# Mutations in a nanobody designed against Bacillus thuringiensis ClpP

The starting design is a 113-residue nanobody modelled against the Clp protease ClpP of Bacillus thuringiensis.

Target sequence: MTVKIDVKGPIISNDEAWIYDWFEMDATSPGKITKQLDNANSEDLIVSINSPGGYVDEGSEIYTALKNYSGHVEVQIVGLAASAASVIAMAGDKVRNCINQ

Starting nanobody: DVQLVESGGGLVQPGGSLRLSCAASESYIIGYDMAWYRQGPGEQRELVAVIFIGGNANYADSVKGRFTISRDNAKNMVYLLMSNLRPEDTAVYYCNRVSGDPWGQGTQVTVSS

Predicted complex (target, then binder):
């Protein structure tokens, strides 16, 4: 089975996630990603990215978490992967650019 | 060594207007989502408004349509324009990042007839 993870909206700190949740806005934090990885049970991942980036340290943390994940990681860029989000994209064992279908 | 300084509060009658200002040392404001909070007597600090890096803003329901948050990155400033003030808006107003430990002293807003 394949587990799908979204990296959408700005890359933010765990402490900022509450305000994006409050206003139902897309955002990605390291804690959100690591919880999903912990529940993925080494299944293969599809990581869908549409993000302008954000904090460099948080992006690097997400990159490292994906790189250390035991299952196969496929990154699909379904919009924008800029700044810190481009670093996250580089964690994939396979990277696909799905913008021009 | 971040210092946040809120100003512009005061005593105002219901229906009045005030403009609050928030200054921060260094680049504390630039590149971050910023918010105004308030704390009324015996109450917990609550979110009032947020201005995101991209420039869009969101507001608590209690102030929507009456308050406007804005920022001036060149001056390292955040503002809160408060219109049609009500007695329940009485509080100490604070600005900060959406997550941050250092708090300023706040600025008192008192709305009383």
């Amino acid at each position: 089975m394949t587990v799908k993870i979204d990296v959408k909206g700005p890359i933010i700190s765990n402490d900022e996630a509450w305000i994006y949740d409050w206003f139902e806005m897309d955002a990605t934090s390291p804690g959100k990603i690591t919880k999903q990885l912990d529940n993925a049970n080494s299944e293969d991942l599809i990581v869908s990215i549409n993000s302008p980036g954000g904090y460099v340290d948080e992006g690097s943390e997400i990159y490292t978490a994906l790189k250390n994940y035991s299952g196969h990681v496929e990154v699909q860029i379904v919009g924008l992967a800029a700044s810190a989000a481009s670093v996250i994209a580089m964690a994939g064992d396979k990277v696909r650019n799905c913008i021009n279908q | 060594d971040v210092q946040l300084v809120e100003s512009g509060g005061g005593l105002v009658q219901p229906g009045g207007s005030l403009r609050l200002s928030c200054a921060a040392s260094e680049s504390y404001i630039i590149g971050y989502d910023m918010a105004w909070y308030r704390q009324g007597p015996g109450e917990q600090r609550e979110l009032v408004a947020v201005i995101f890096i991209g420039g869009n803003a969101n507001y608590a329901d209690s102030v929507k349509g009456r308050f406007t948050i804005s920022r001036d990155n060149a001056k390292n400033m955040v503002y809160l324009l408060m219109s049609n003030l009500r007695p329940e808006d009485t509080a100490v107003y604070y600005c900060n990042r959406v997550s941050g430990d250092p708090w300023g002293q706040g600025t008192q807003v008192t709305v009383s007839s």

All structures and binding outcomes here come from computation, not experiment. Numbering is sequential along each chain, without an antibody scheme.

The nanobody's framework Leu47 and CDR2 residues Val50, Phe52 and Asn58 cover a hydrophobic patch formed by target Ile19, Tyr20, Phe23 and Met25. In CDR1, Tyr32 rests on target Tyr55, while Asp33 hydrogen-bonds to target Tyr20 near the like-charged Glu16. In CDR3, Val98 meets target Glu16 and Ile19, and Ser99 meets Asp15. Each mutant is compared with its parent, the best design so far.

## Ile53Phe/Asn58Arg

Predicted affinity rises with Ile53Phe/Asn58Arg. Neither side chain at CDR2 position 53 holds a steady contact. Arg58 keeps the asparagine's contact with target Phe23 and adds Met25, plausibly through its longer reach, but the two mutations' contributions cannot be separated. Both are carried forward.

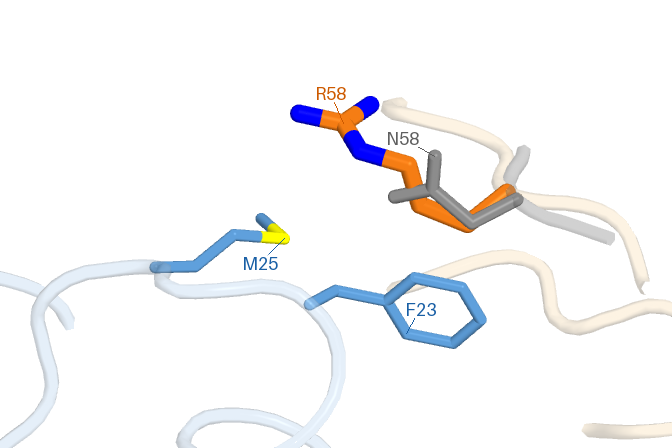
Asn58Arg beside target Phe23 and Met25, with the old side chain gray, the new one orange and target residues blue. Here and below, any dashes link polar atoms that lie close in one sampled model; the description keeps to bonds found in a majority of the models.

## Asp33Asn

Asp33Asn brings a large predicted gain. The neutral amide keeps the hydrogen bond to target Tyr20 and adds one to Glu16, probably turning charge repulsion into attraction with little change in shape. The binder's Phe53 also settles against target Tyr55. This mutant becomes the parent.

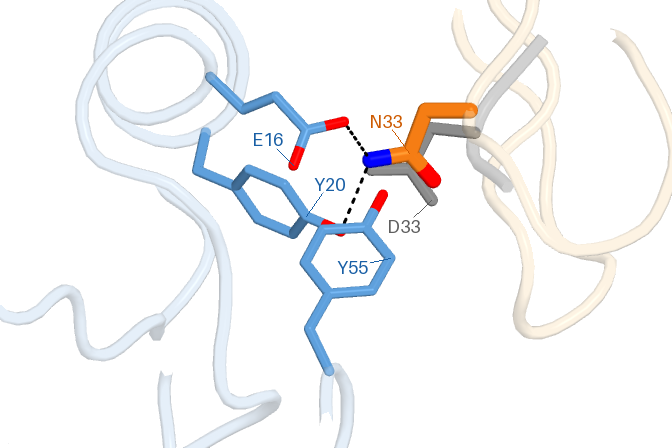
Asp33Asn with target Glu16, Tyr20 and Tyr55.

## Val50Tyr/Ser99Asn

With Val50Tyr/Ser99Asn, predicted affinity falls sharply. In the parent, Val50 lies against target Ile19 and Phe23, and Ser99 against Asp15; the mutant cannot be placed reliably. Tyrosine may crowd the patch, although Asn99 could also be responsible.

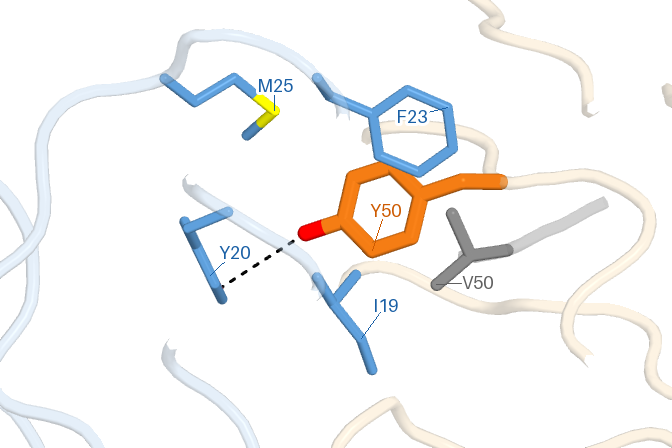
Val50Tyr with target Ile19, Tyr20, Phe23 and Met25.

## Val50Ala

Val50Ala gives a predicted loss. Alanine loses target Phe23 and only grazes Ile19, and the binder's Phe52 picks up Phe23. Valine's branched side chain seems to fill space that a methyl group leaves empty.

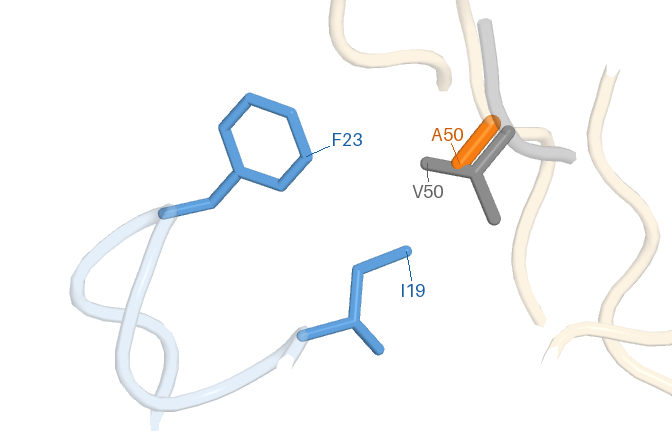
Val50Ala with target Ile19 and Phe23.

## Arg58Leu

Arg58Leu causes a large predicted loss. Arginine lies against target Phe23 and Met25, whereas the leucine mutant has no dependable binding pose. Hydrophobicity alone is apparently insufficient beside these nonpolar residues.

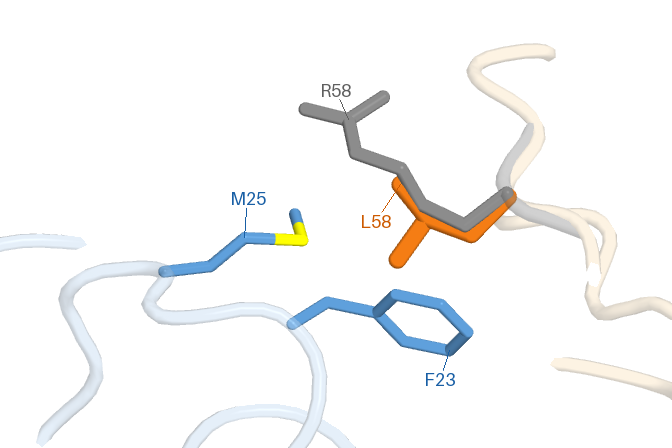
Arg58Leu, overlaid on the parent's pose, with target Phe23 and Met25.

## Asn33His/Arg58His

Predicted affinity drops steeply for Asn33His/Arg58His. His58 still meets target Phe23 and Met25, but His33 merely brushes Glu16 and Tyr20, without asparagine's hydrogen bonds. The binder's Phe52 loses target Ile19, and Phe53 loses Pro10 and Tyr55. New contacts, including a backbone hydrogen bond between Val98 and target Trp18, do not compensate. Position 33 is a plausible cause, but is not isolated.

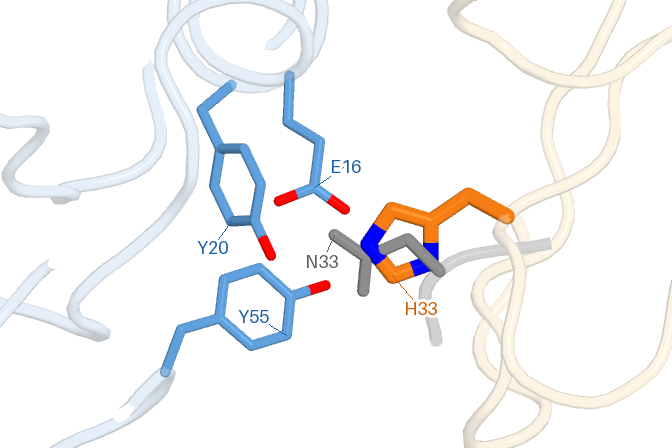
Asn33His with target Glu16, Tyr20 and Tyr55.

## Val98Trp

The predicted loss from Val98Trp is large. The parent's valine fits against target Glu16, Trp18 and Ile19, while the mutant's placement is uncertain. An indole ring is probably too bulky for this helical surface.

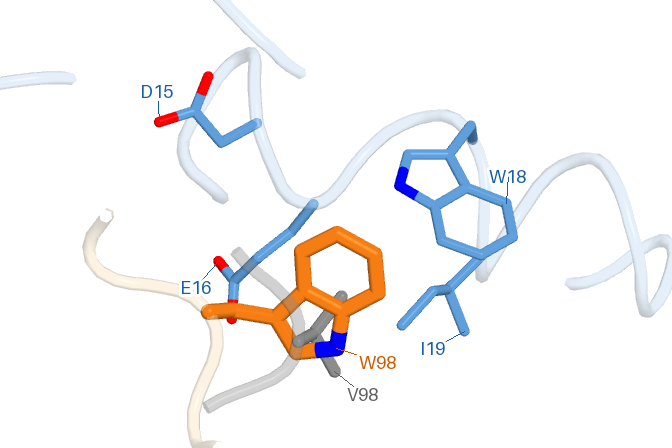
Val98Trp with target Asp15, Glu16, Trp18 and Ile19.

## Arg58Tyr

Arg58Tyr lowers predicted affinity greatly. Tyrosine could in principle stack on target Phe23, but no credible pose replaces the one in which arginine spans Phe23 and Met25. A rigid ring may adapt less readily than arginine's flexible chain.

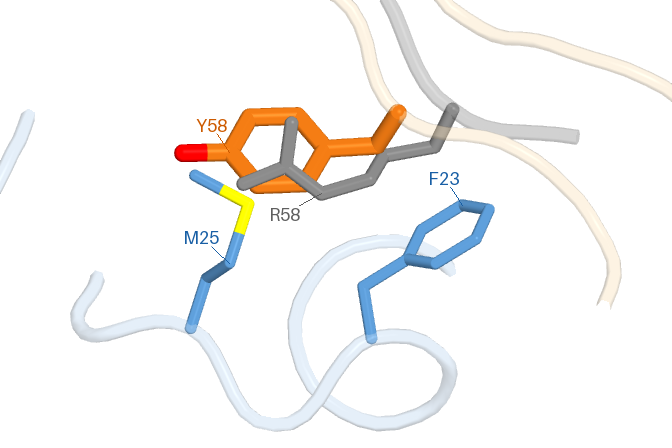
Arg58Tyr with target Phe23 and Met25.

## Arg58Trp

For Arg58Trp, predicted affinity falls far below the parent's. The complex is too uncertain to show what replaces arginine's contacts with target Phe23 and Met25. Together with leucine and tyrosine, this suggests that the position favors a flexible, polar-tipped side chain over hydrophobic bulk.

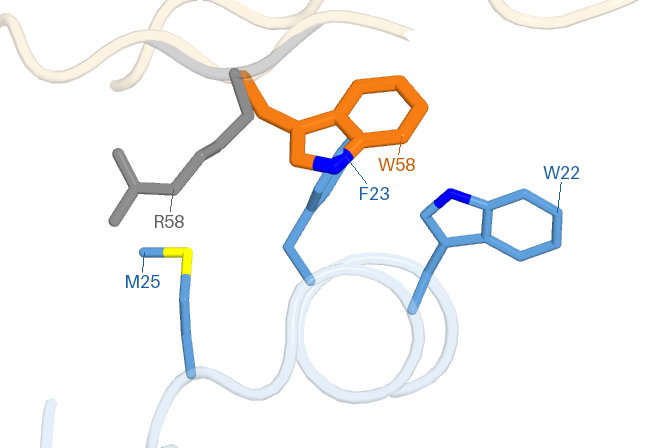
Arg58Trp, overlaid on the parent's pose, with target Trp22, Phe23 and Met25.

## Val50Leu/Phe52Ile

Val50Leu/Phe52Ile produces a large predicted loss. The parent's pair covers target Ile19, Tyr20, Phe23 and Met25; the mutant finds no trustworthy pose. Both replacements remain hydrophobic, so shape probably matters, although either could be at fault.

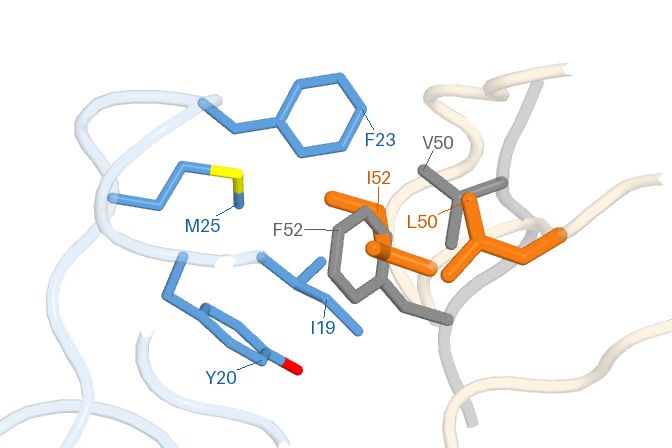
Val50Leu/Phe52Ile with target Ile19, Tyr20, Phe23 and Met25.

## Tyr32Asn

Tyr32Asn leaves predicted affinity essentially unchanged. Tyrosine rests against target Tyr55, which asparagine scarcely reaches, suggesting that the ring contact contributes little. The parent keeps Tyr32.

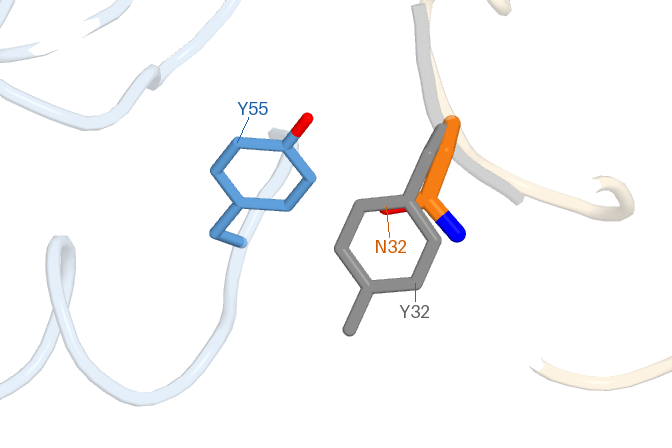
Tyr32Asn with target Tyr55.

## Phe52Ile/Phe53Ser

A large predicted loss follows Phe52Ile/Phe53Ser. Ile52 keeps target Met25 but exchanges Ile19 and Tyr20 for Phe23. Ser53 holds none of phenylalanine's contacts with target Pro10, Ile12 and Tyr55. The binder's Leu47 also leaves the hydrophobic patch, and Arg58 trades target Met25 for Trp22, suggesting that the nanobody shifts when both rings go.

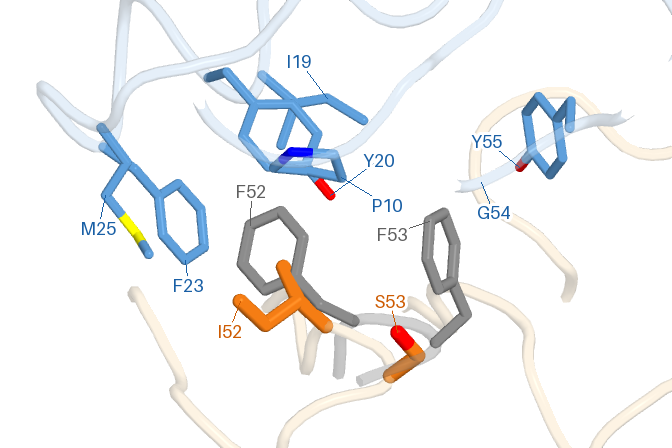
Phe52Ile/Phe53Ser with target Pro10, Ile19, Tyr20, Phe23, Met25, Gly54 and Tyr55.

## Tyr32Ile/Phe53Tyr

Predicted affinity declines heavily with Tyr32Ile/Phe53Tyr. Ile32 loses target Tyr55, while Tyr53 loses Ile12 and Tyr55 and only skims Pro10. Since Tyr32Asn is tolerated, the added hydroxyl at position 53 may be the greater problem in this largely nonpolar site, though neither mutation is tested alone.

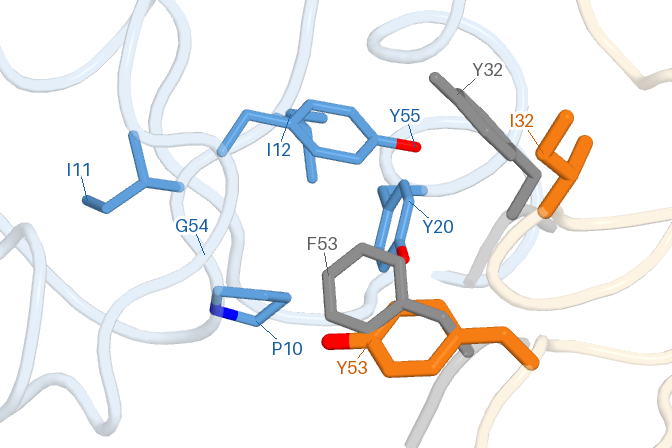
Tyr32Ile/Phe53Tyr with target Pro10, Ile12, Gly54 and Tyr55.

## Phe53Leu

Phe53Leu alone yields a predicted loss. Leucine gives up target Pro10 and Ile12 and keeps only a marginal contact with Tyr55. Phenylalanine's broad, nonpolar ring appears better able to bridge these loop residues.

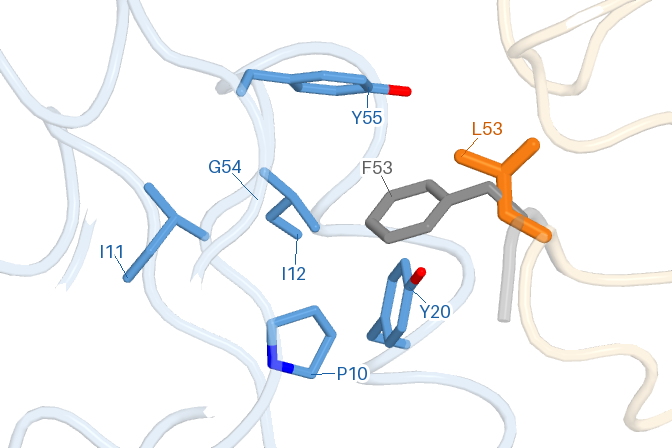
Phe53Leu with target Pro10, Ile12, Gly54 and Tyr55.

## Tyr32Arg

With Tyr32Arg, predicted affinity rises. Arginine lies against target Tyr55 as tyrosine does, so the contacts alone do not explain the gain. A cation–π interaction or longer-range attraction to the acidic target may contribute. This mutant becomes the parent.

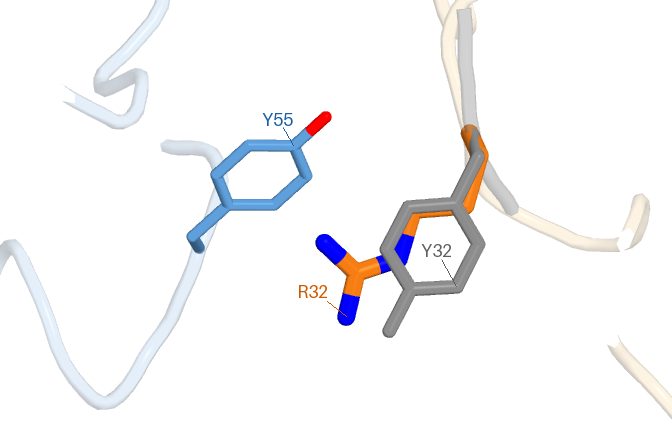
Tyr32Arg with target Tyr55.

## Asn33Val/Phe52Val

Asn33Val/Phe52Val results in a large predicted loss. Val33 touches target Glu16 and Ile19 and has a backbone hydrogen bond to Glu16, but loses the bond to Tyr20. Val52 exchanges target Ile19, Tyr20 and Met25 for Phe23. The binder's Leu47 leaves the patch, Phe53 loses target Pro10, and Val50 and Arg58 reach Trp22. The interface appears to slide, and either mutation could drive this.

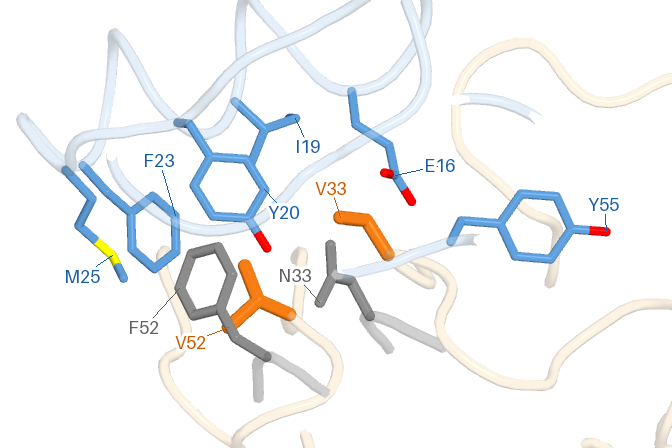
Asn33Val/Phe52Val with target Glu16, Ile19, Tyr20, Phe23, Met25 and Tyr55.

## The final design

The best design is Tyr32Arg/Asp33Asn/Ile53Phe/Asn58Arg, with a confidently modelled interface and a large predicted gain over the start.

Final sequence: DVQLVESGGGLVQPGGSLRLSCAASESYIIGRNMAWYRQGPGEQRELVAVIFFGGNARYADSVKGRFTISRDNAKNMVYLLMSNLRPEDTAVYYCNRVSGDPWGQGTQVTVSS

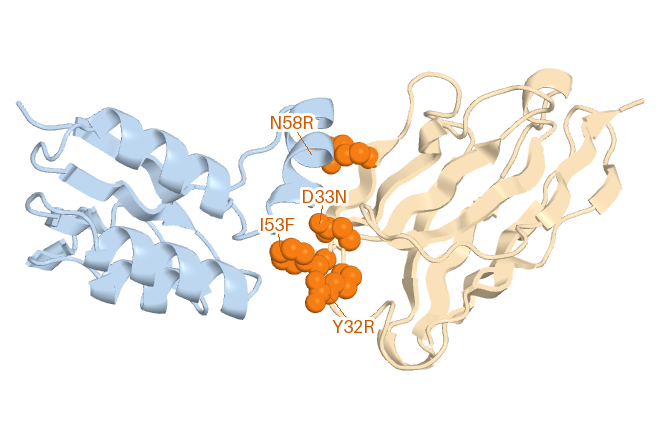
The final complex, with the target pale blue, the binder pale orange and side chains that differ from the start as orange spheres.

## What the predictions favor

The predictions favor closely fitted hydrophobic cover for target Ile19, Tyr20, Phe23 and Met25, supplied by the binder's Leu47, Val50 and Phe52. Arg58 extends that cover, and Phe53 bridges target Pro10, Ile12, Gly54 and Tyr55. Binder position 33 favors a neutral amide that hydrogen-bonds to target Glu16 and Tyr20, and position 32 favors arginine against Tyr55. In CDR3, compact Val98 fits the target helix, while Ser99 hydrogen-bonds to target Asp15.

They argue against negative charge beside target Glu16 and, on the binder, against alanine at 50, leucine at 53, tryptophan at 98, and leucine or large aromatics at 58. Enlarging Val50 or replacing Phe52 also looks unfavorable, although that evidence comes only from double mutants.